Researcher: The target is an archaeal plasmid stabilization system protein: MSYTVIVLPKAEKHLIKLDQRAFDKIYEHIEELRNNPYNPRPNADIKKLRGFKSPPMYRLRIGKQRLEYFVDESDKTIYIADAFMRSGESDYR

The starting nanobody is: DVQLVESGGGLVQPGGSLRLSCAASGFRVNYFAMGWFRQAPGKEREFIGTISRRDGSTWYAVSEKGRFTISRDNSKNTLYLQMNSLRPEDTAVYYCARESLSFGGDTIYYWGQGTLVTVSS

Predicted complex (target, then binder):
């Protein structure tokens, strides 16, 4: 059973400004994230973010785009709380 | 800001035709599934049909029985509802709706203000 995804307003505001090719790529990666929001894999570049406990936060990397999210297991929902573009490699490692 | 503005409503005789428009701003109409709903006096809001985001596939509630066609014009960022063979029971306020960016679960919509269609001889 796949997770539900809700994109919160801050994240949506960034995503709707993307060109169509970038938007479609984000869309496809969110569909894959629904299968498992925790396990890193070739088509889901997931990292658990340090310093977040209530709730734990994760990041999905899609090219230069970053989606930050948390998961509510009580309703099997992924909440994408923020989206942004990184212009360099500062968050590498 | 996301905004949907319906227009094209009015008085039309039974058997007539009408095309409704929904001008969108703050997003591109082909990025989201969009739809049309209506609400007759004293009734619940009723789903008419939807158009998928990327390829523009349409799906209609069986109650319209092929009389209504949804289309869009991406260059004008506008959604349309073509209504043919109108009947008095089609009298309602017609609403354009955009789905939220969500996957699975219940569908959540952003709504326009509505445009009134009256079908009367």
């Amino acid at each position: 059973m796949s997770y539900t995804v809700i994109v919160l307003p801050k994240a949506e505001k960034h995503l709707i400004k993307l060109d169509q090719r970038a938007f479609d790529k984000i869309y496809e990666h969110i569909e894959e994230l629904r299968n498992n929001p925790y396990n890193p894999r070739p088509n889901a570049d997931i990292k658990k973010l340090r310093g977040f406990k209530s709730p734990p936060m994760y990041r999905l990397r899609i090219g230069k785009q970053r989606l930050e999210y948390f998961v509510d297991e009580s309703d099997k929902t992924i909440y994408i709380a923020d989206a942004f573009m990184r212009s360099g490699e500062s968050d590498y490692r | 800001d996301v905004q949907l503005v319906e227009s094209g409503g009015g008085l039309v005789q039974p058997g007539g035709s009408l095309r409704l428009s929904c001008a969108a701003s703050g997003f591109r109409v082909n990025y989201f599934a969009m739809g049309w709903f209506r609400q007759a006096p004293g009734k619940e809001r009723e789903f008419i049909g939807t158009i998928s985001r990327r390829d523009g596939s349409t799906w209609y509630a069986v109650s319209e029985k092929g009389r209504f066609t949804i289309s869009r014009d991406n260059s004008k960022n506008t959604l349309y509802l073509q209504m043919n063979s109108l009947r008095p029971e089609d009298t309602a306020v017609y609403y354009c709706a955009r789905e939220s960016l969500s996957f699975g679960g219940d569908t959540i919509y952003y709504w326009g203000q509505g445009t009134l269609v009256t079908v009367s001889s």

Modeller: Every structure and outcome here comes from computation, not from measurement.

Researcher: Numbering sequentially along each chain, what does Y31W/L101V do to the nanobody?

Modeller: It makes a far poorer predicted binder, with no reliable pose. Originally, binder Y31 hydrogen-bonds to the backbone of target L18, D19 and Q20, while binder L101 rests against target V7, E12, L15, F23 and Y27. Losing the hydroxyl or shortening the leucine could each be costly.

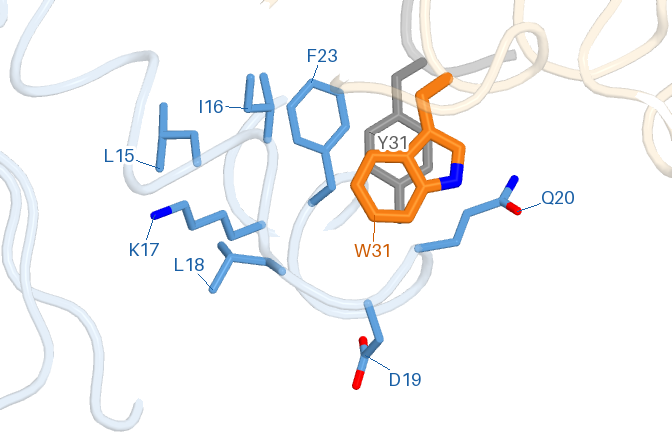
Y31W near target L18, D19, Q20 and F23, with the old side chain gray, the new one orange and target residues blue. Dashes in these pictures mark polar contacts in a single prediction; a bond that most other predictions lack is treated as absent in the text.

Researcher: What about L101F/F103I?

Modeller: The calculation favors it, and it becomes the current lead. Binder positions 101 and 103 keep their backbone hydrogen bonds to target V7 and V5. F101 meets the same neighbors as leucine, perhaps filling that largely hydrophobic patch more fully, while I103 retains target Y27, I30 and R34. Binder F32 also gains contact with target F23, and binder S102 with target I6. Neither change can be credited alone.

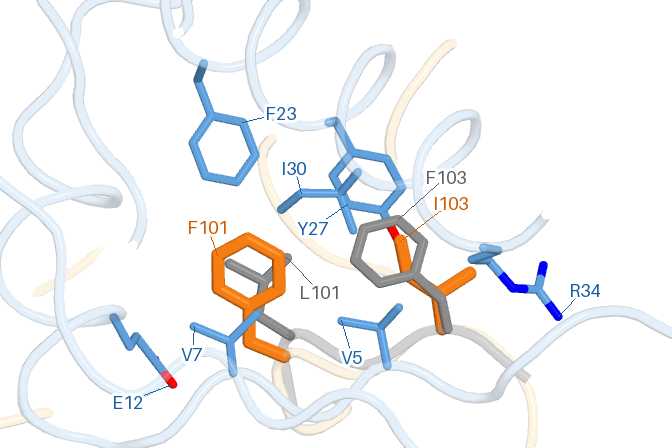
L101F/F103I with target V5, V7, F23, Y27 and I30.

Researcher: And R28P/F101L/I103F/G104Y on that lead?

Modeller: It is strongly disfavored by the calculation. The restored leucine lacks the contacts with target E12 and L15 and the backbone bond to V7, although F103 touches more residues than isoleucine did. P28 gives up a hydrogen bond to target L18, and Y104 only grazes the surface. Undoing the previous pair is a plausible cause.

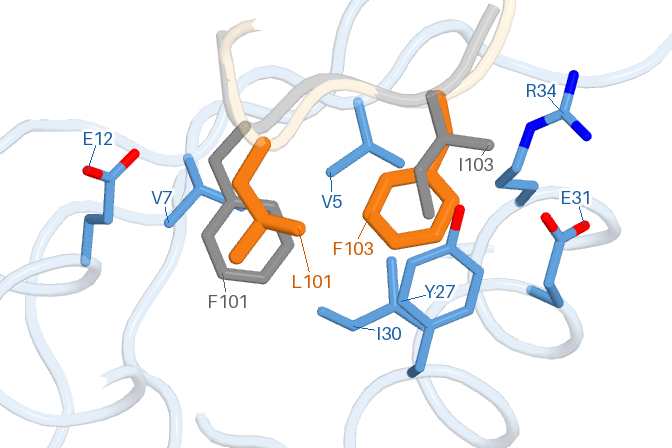
F101L/I103F with target V5, V7, E12 and Y27.

Researcher: How does S102I/G105A fare?

Modeller: Predicted binding is about the same, so the lead stays. I102 lies against target I6 as serine did, and A105 makes closer contact with target T4 to no evident benefit.

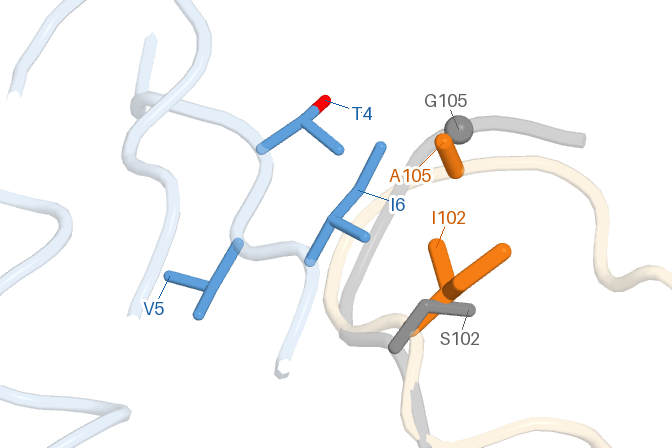
S102I/G105A beside target T4, V5 and I6.

Researcher: What happens with R53Y/I103A?

Modeller: This mutant is a much poorer predicted binder. Tyrosine keeps contact with target Y27 but, being uncharged, loses arginine's salt bridge to D24. Alanine preserves the backbone bond to target V5 yet no longer reaches Y27, I30 or R34. Either loss may matter.

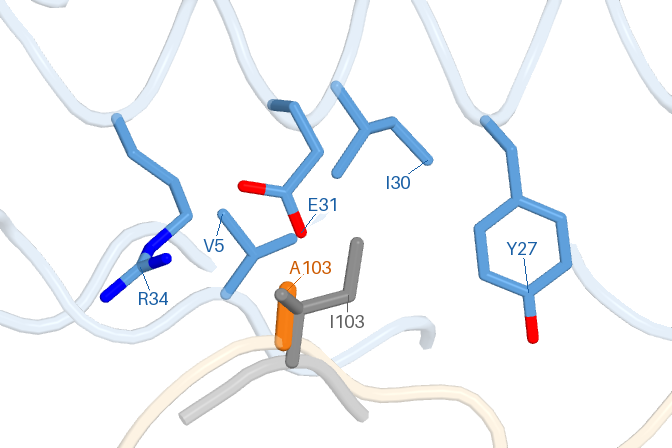
I103A with target V5, Y27, I30 and R34.

Researcher: And Y31V/R53F?

Modeller: The calculation heavily disfavors it and finds no dependable pose. Valine lacks the hydroxyl for bonding to the target backbone at L18 to Q20, and phenylalanine has no charge to pair with target D24, which may explain the result.

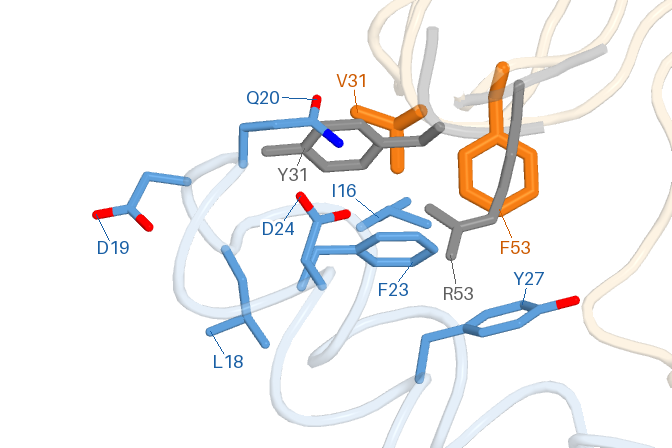
Y31V/R53F near target L18, Q20, D24 and Y27.

Researcher: What of Y31R/S102Q/I103E/Y110W?

Modeller: It is a far poorer predicted binder, and its placement is uncertain. Besides replacing Y31, it puts a charge where isoleucine met target Y27 and I30, which is probably unwelcome. The contacts of binder S102 with target I6 and, marginally, binder Y110 with target E12 could also be affected.

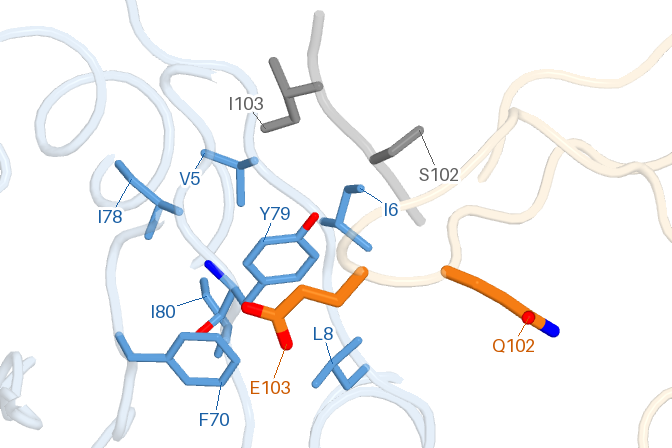
S102Q/I103E laid onto the earlier design's pose, near target V5, I6 and L8.

Researcher: How about R54K/S102I?

Modeller: The calculation has no real preference, and the lead is kept. Neither arginine nor lysine at binder position 54 holds a steady contact, and position 102 still meets target I6. Binder G104 gains a backbone hydrogen bond to target T4, while binder R28 loses its bond to target L18.

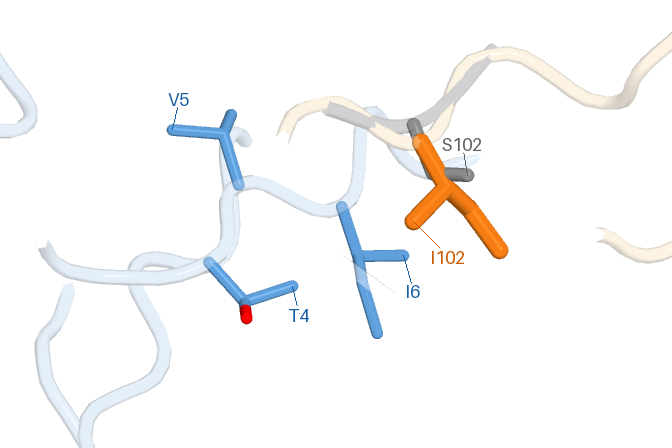
S102I beside target T4, V5 and I6.

Researcher: What does Y31L/R53F give?

Modeller: A much poorer predicted binder, without a trustworthy pose. Leucine is larger than valine but equally unable to supply tyrosine's side-chain hydrogen bonding, and the charge facing target D24 is again removed.

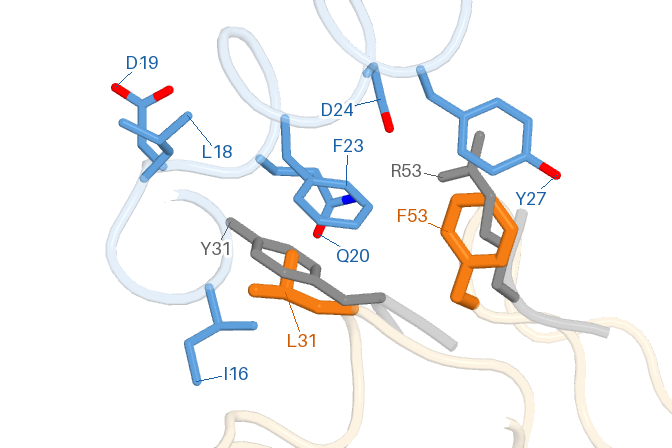
Y31L/R53F near target L18, Q20, F23 and D24.

Researcher: And F101V/S102V/I103W/G105S?

Modeller: That combination is sharply disfavored by the calculation. V101 keeps its backbone bond but loses target L15, F23 and Y27. W103 adds contacts, including a hydrogen bond to target E31, while losing R34. V102 still meets target I6, and S105 has no stable partner. The underfilled patch around binder position 101 may outweigh any gains.

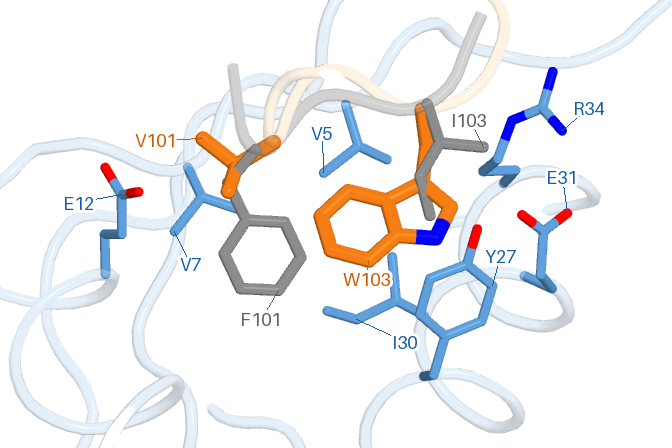
F101V/I103W with target V7, E12, Y27 and E31.

Researcher: Where does Y31V/G104Q land?

Modeller: It is a far poorer predicted binder than the current lead. V31 touches target F23 but loses the hydrogen bonds to L18, D19 and Q20. Meanwhile, Q104 bonds to target T4 and R34, and binder R54 forms a salt bridge with target D24. Such a drop despite these additions suggests that Y31 is an anchor.

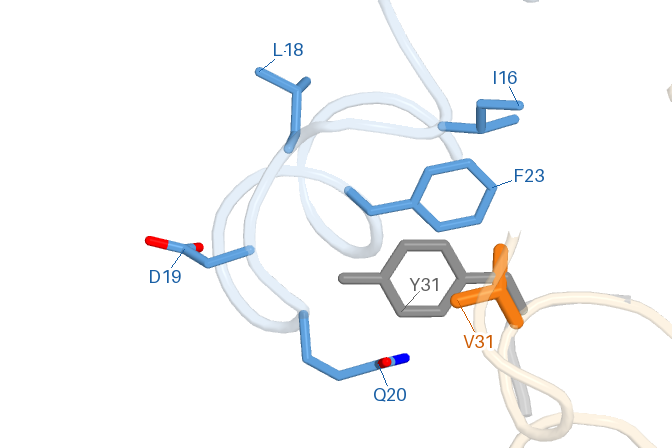
Y31V with target I16, L18, D19, Q20 and F23.

Researcher: What about F101W/S102V?

Modeller: Predicted binding is essentially level, so the lead stands. Tryptophan keeps all of phenylalanine's partners, including target L15, F23 and Y27, and valine keeps target I6. The patch appears to accept either large aromatic side chain.

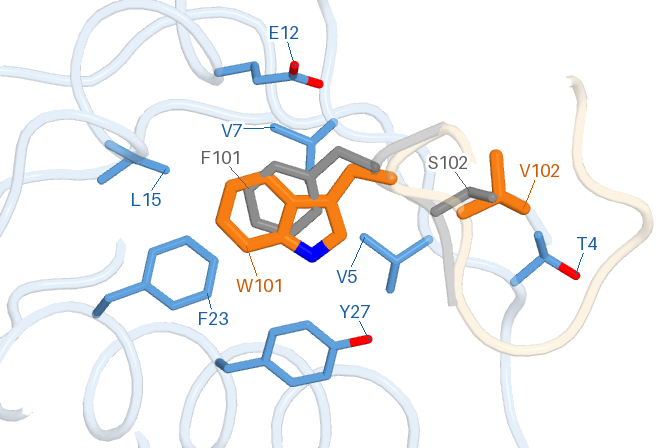
F101W/S102V with target V7, L15, F23 and Y27.

Researcher: And F27Y/Y31R/F101I/G104Y?

Modeller: The calculation strongly disfavors it, and no convincing pose emerges. Binder F27 and G104 had little or no contact, so the likelier causes are losing Y31's hydrogen bonds and F101's aromatic packing.

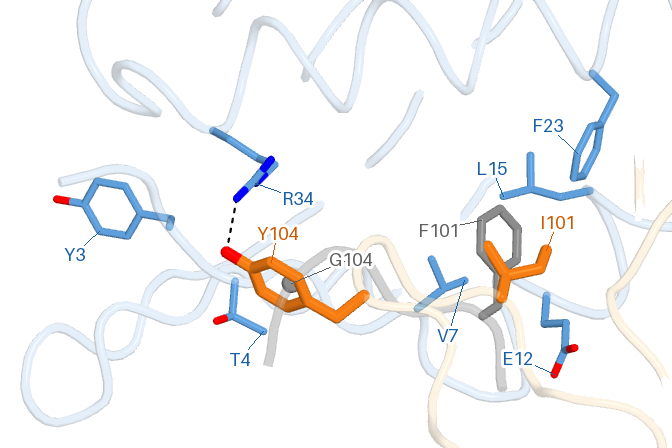
F101I/G104Y near target T4, V7, L15, F23 and R34.

Researcher: How does R28P/R54K/D106E/I108T compare?

Modeller: It is a better predicted binder, and all four changes pass into the current lead. P28 trades the hydrogen bond to target L18 for a light touch on I16, and K54 only brushes target D24 and E28. Binder positions 106 and 108 have no lasting contact before or after. The contacts do not explain this gain.

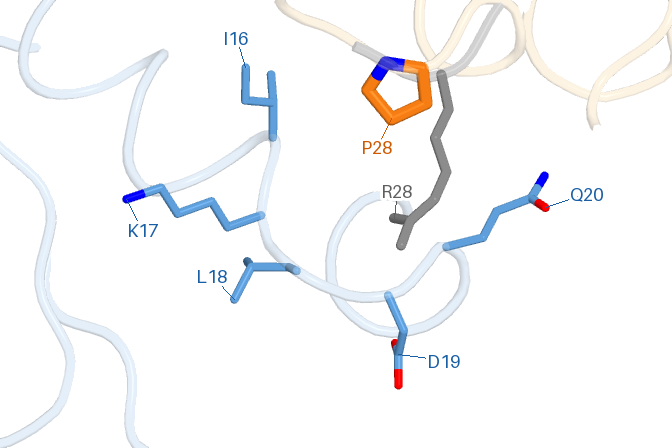
R28P near target I16, L18 and Q20.

Researcher: From there, what does P28R/S100G/F101L/I103F do?

Modeller: It yields a much poorer predicted binder. R28 regains its bond to target L18, F103 adds packing against target V5, and position 100 still has no steady partner. However, L101 loses target L15 and F23, and binder Y31, F32 and S102 lose target I16, F23 and I6, respectively. This again suggests that F101 with I103 is the better-fitting pair.

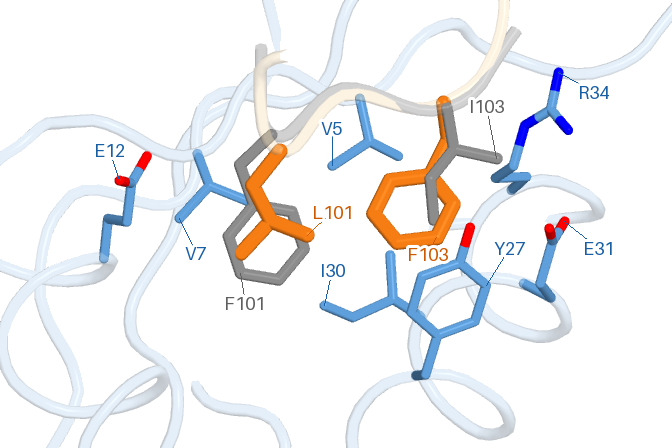
F101L/I103F with target V5, V7, Y27 and I30.

Researcher: And P28S/R53I/F101I/S102T?

Modeller: It is heavily disfavored by the calculation and cannot be placed reliably. Removing the charge facing target D24 and the ring against target L15 and F23 probably matters more than altering the modest contacts of binder P28 and S102.

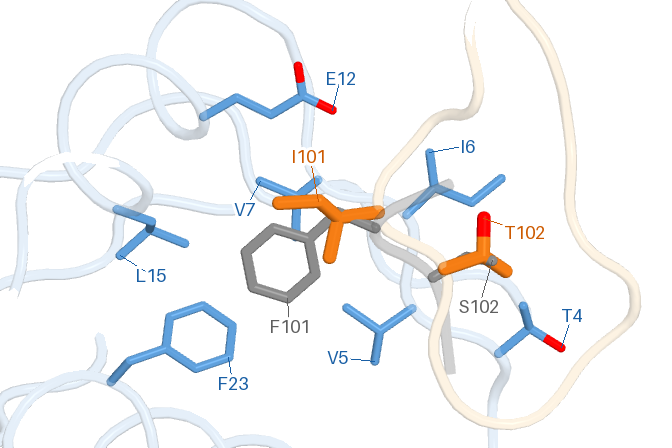
F101I/S102T near target I6, V7, L15 and F23.

Researcher: Which design is best overall?

Modeller: The one carrying R28P/R54K/L101F/F103I/D106E/I108T, a far better predicted binder than the start: DVQLVESGGGLVQPGGSLRLSCAASGFPVNYFAMGWFRQAPGKEREFIGTISRKDGSTWYAVSEKGRFTISRDNSKNTLYLQMNSLRPEDTAVYYCARESFSIGGETTYYWGQGTLVTVSS

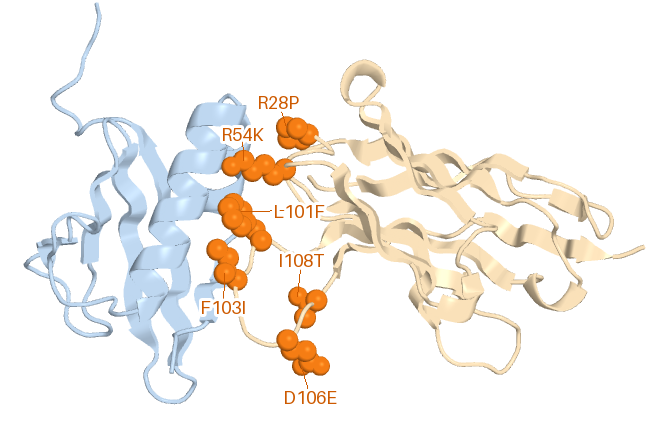
The final complex, with the target pale blue, the binder pale orange and side chains that differ from the start as orange spheres.

Researcher: What does this target want from a binder?

Modeller: The predictions favor a CDR3 loop whose backbone pairs with target V5 and V7, with a large aromatic at binder position 101 against target L15, F23 and Y27, and isoleucine at 103 against target Y27, I30 and R34. They also favor binder Y31, bonding to the target backbone at L18 to Q20, and binder R53, pairing with target D24. Binder N30, F32 and R98 add contacts with target Q20, I16 and E12, respectively, but are never varied. Binder position 102 tolerates serine, isoleucine or valine.

Since every mutant combines changes, these preferences are inferences. They argue against replacing Y31, removing R53's charge, putting smaller aliphatic residues at 101, or using alanine, glutamate or bulky aromatics at 103, even when new contacts appear elsewhere.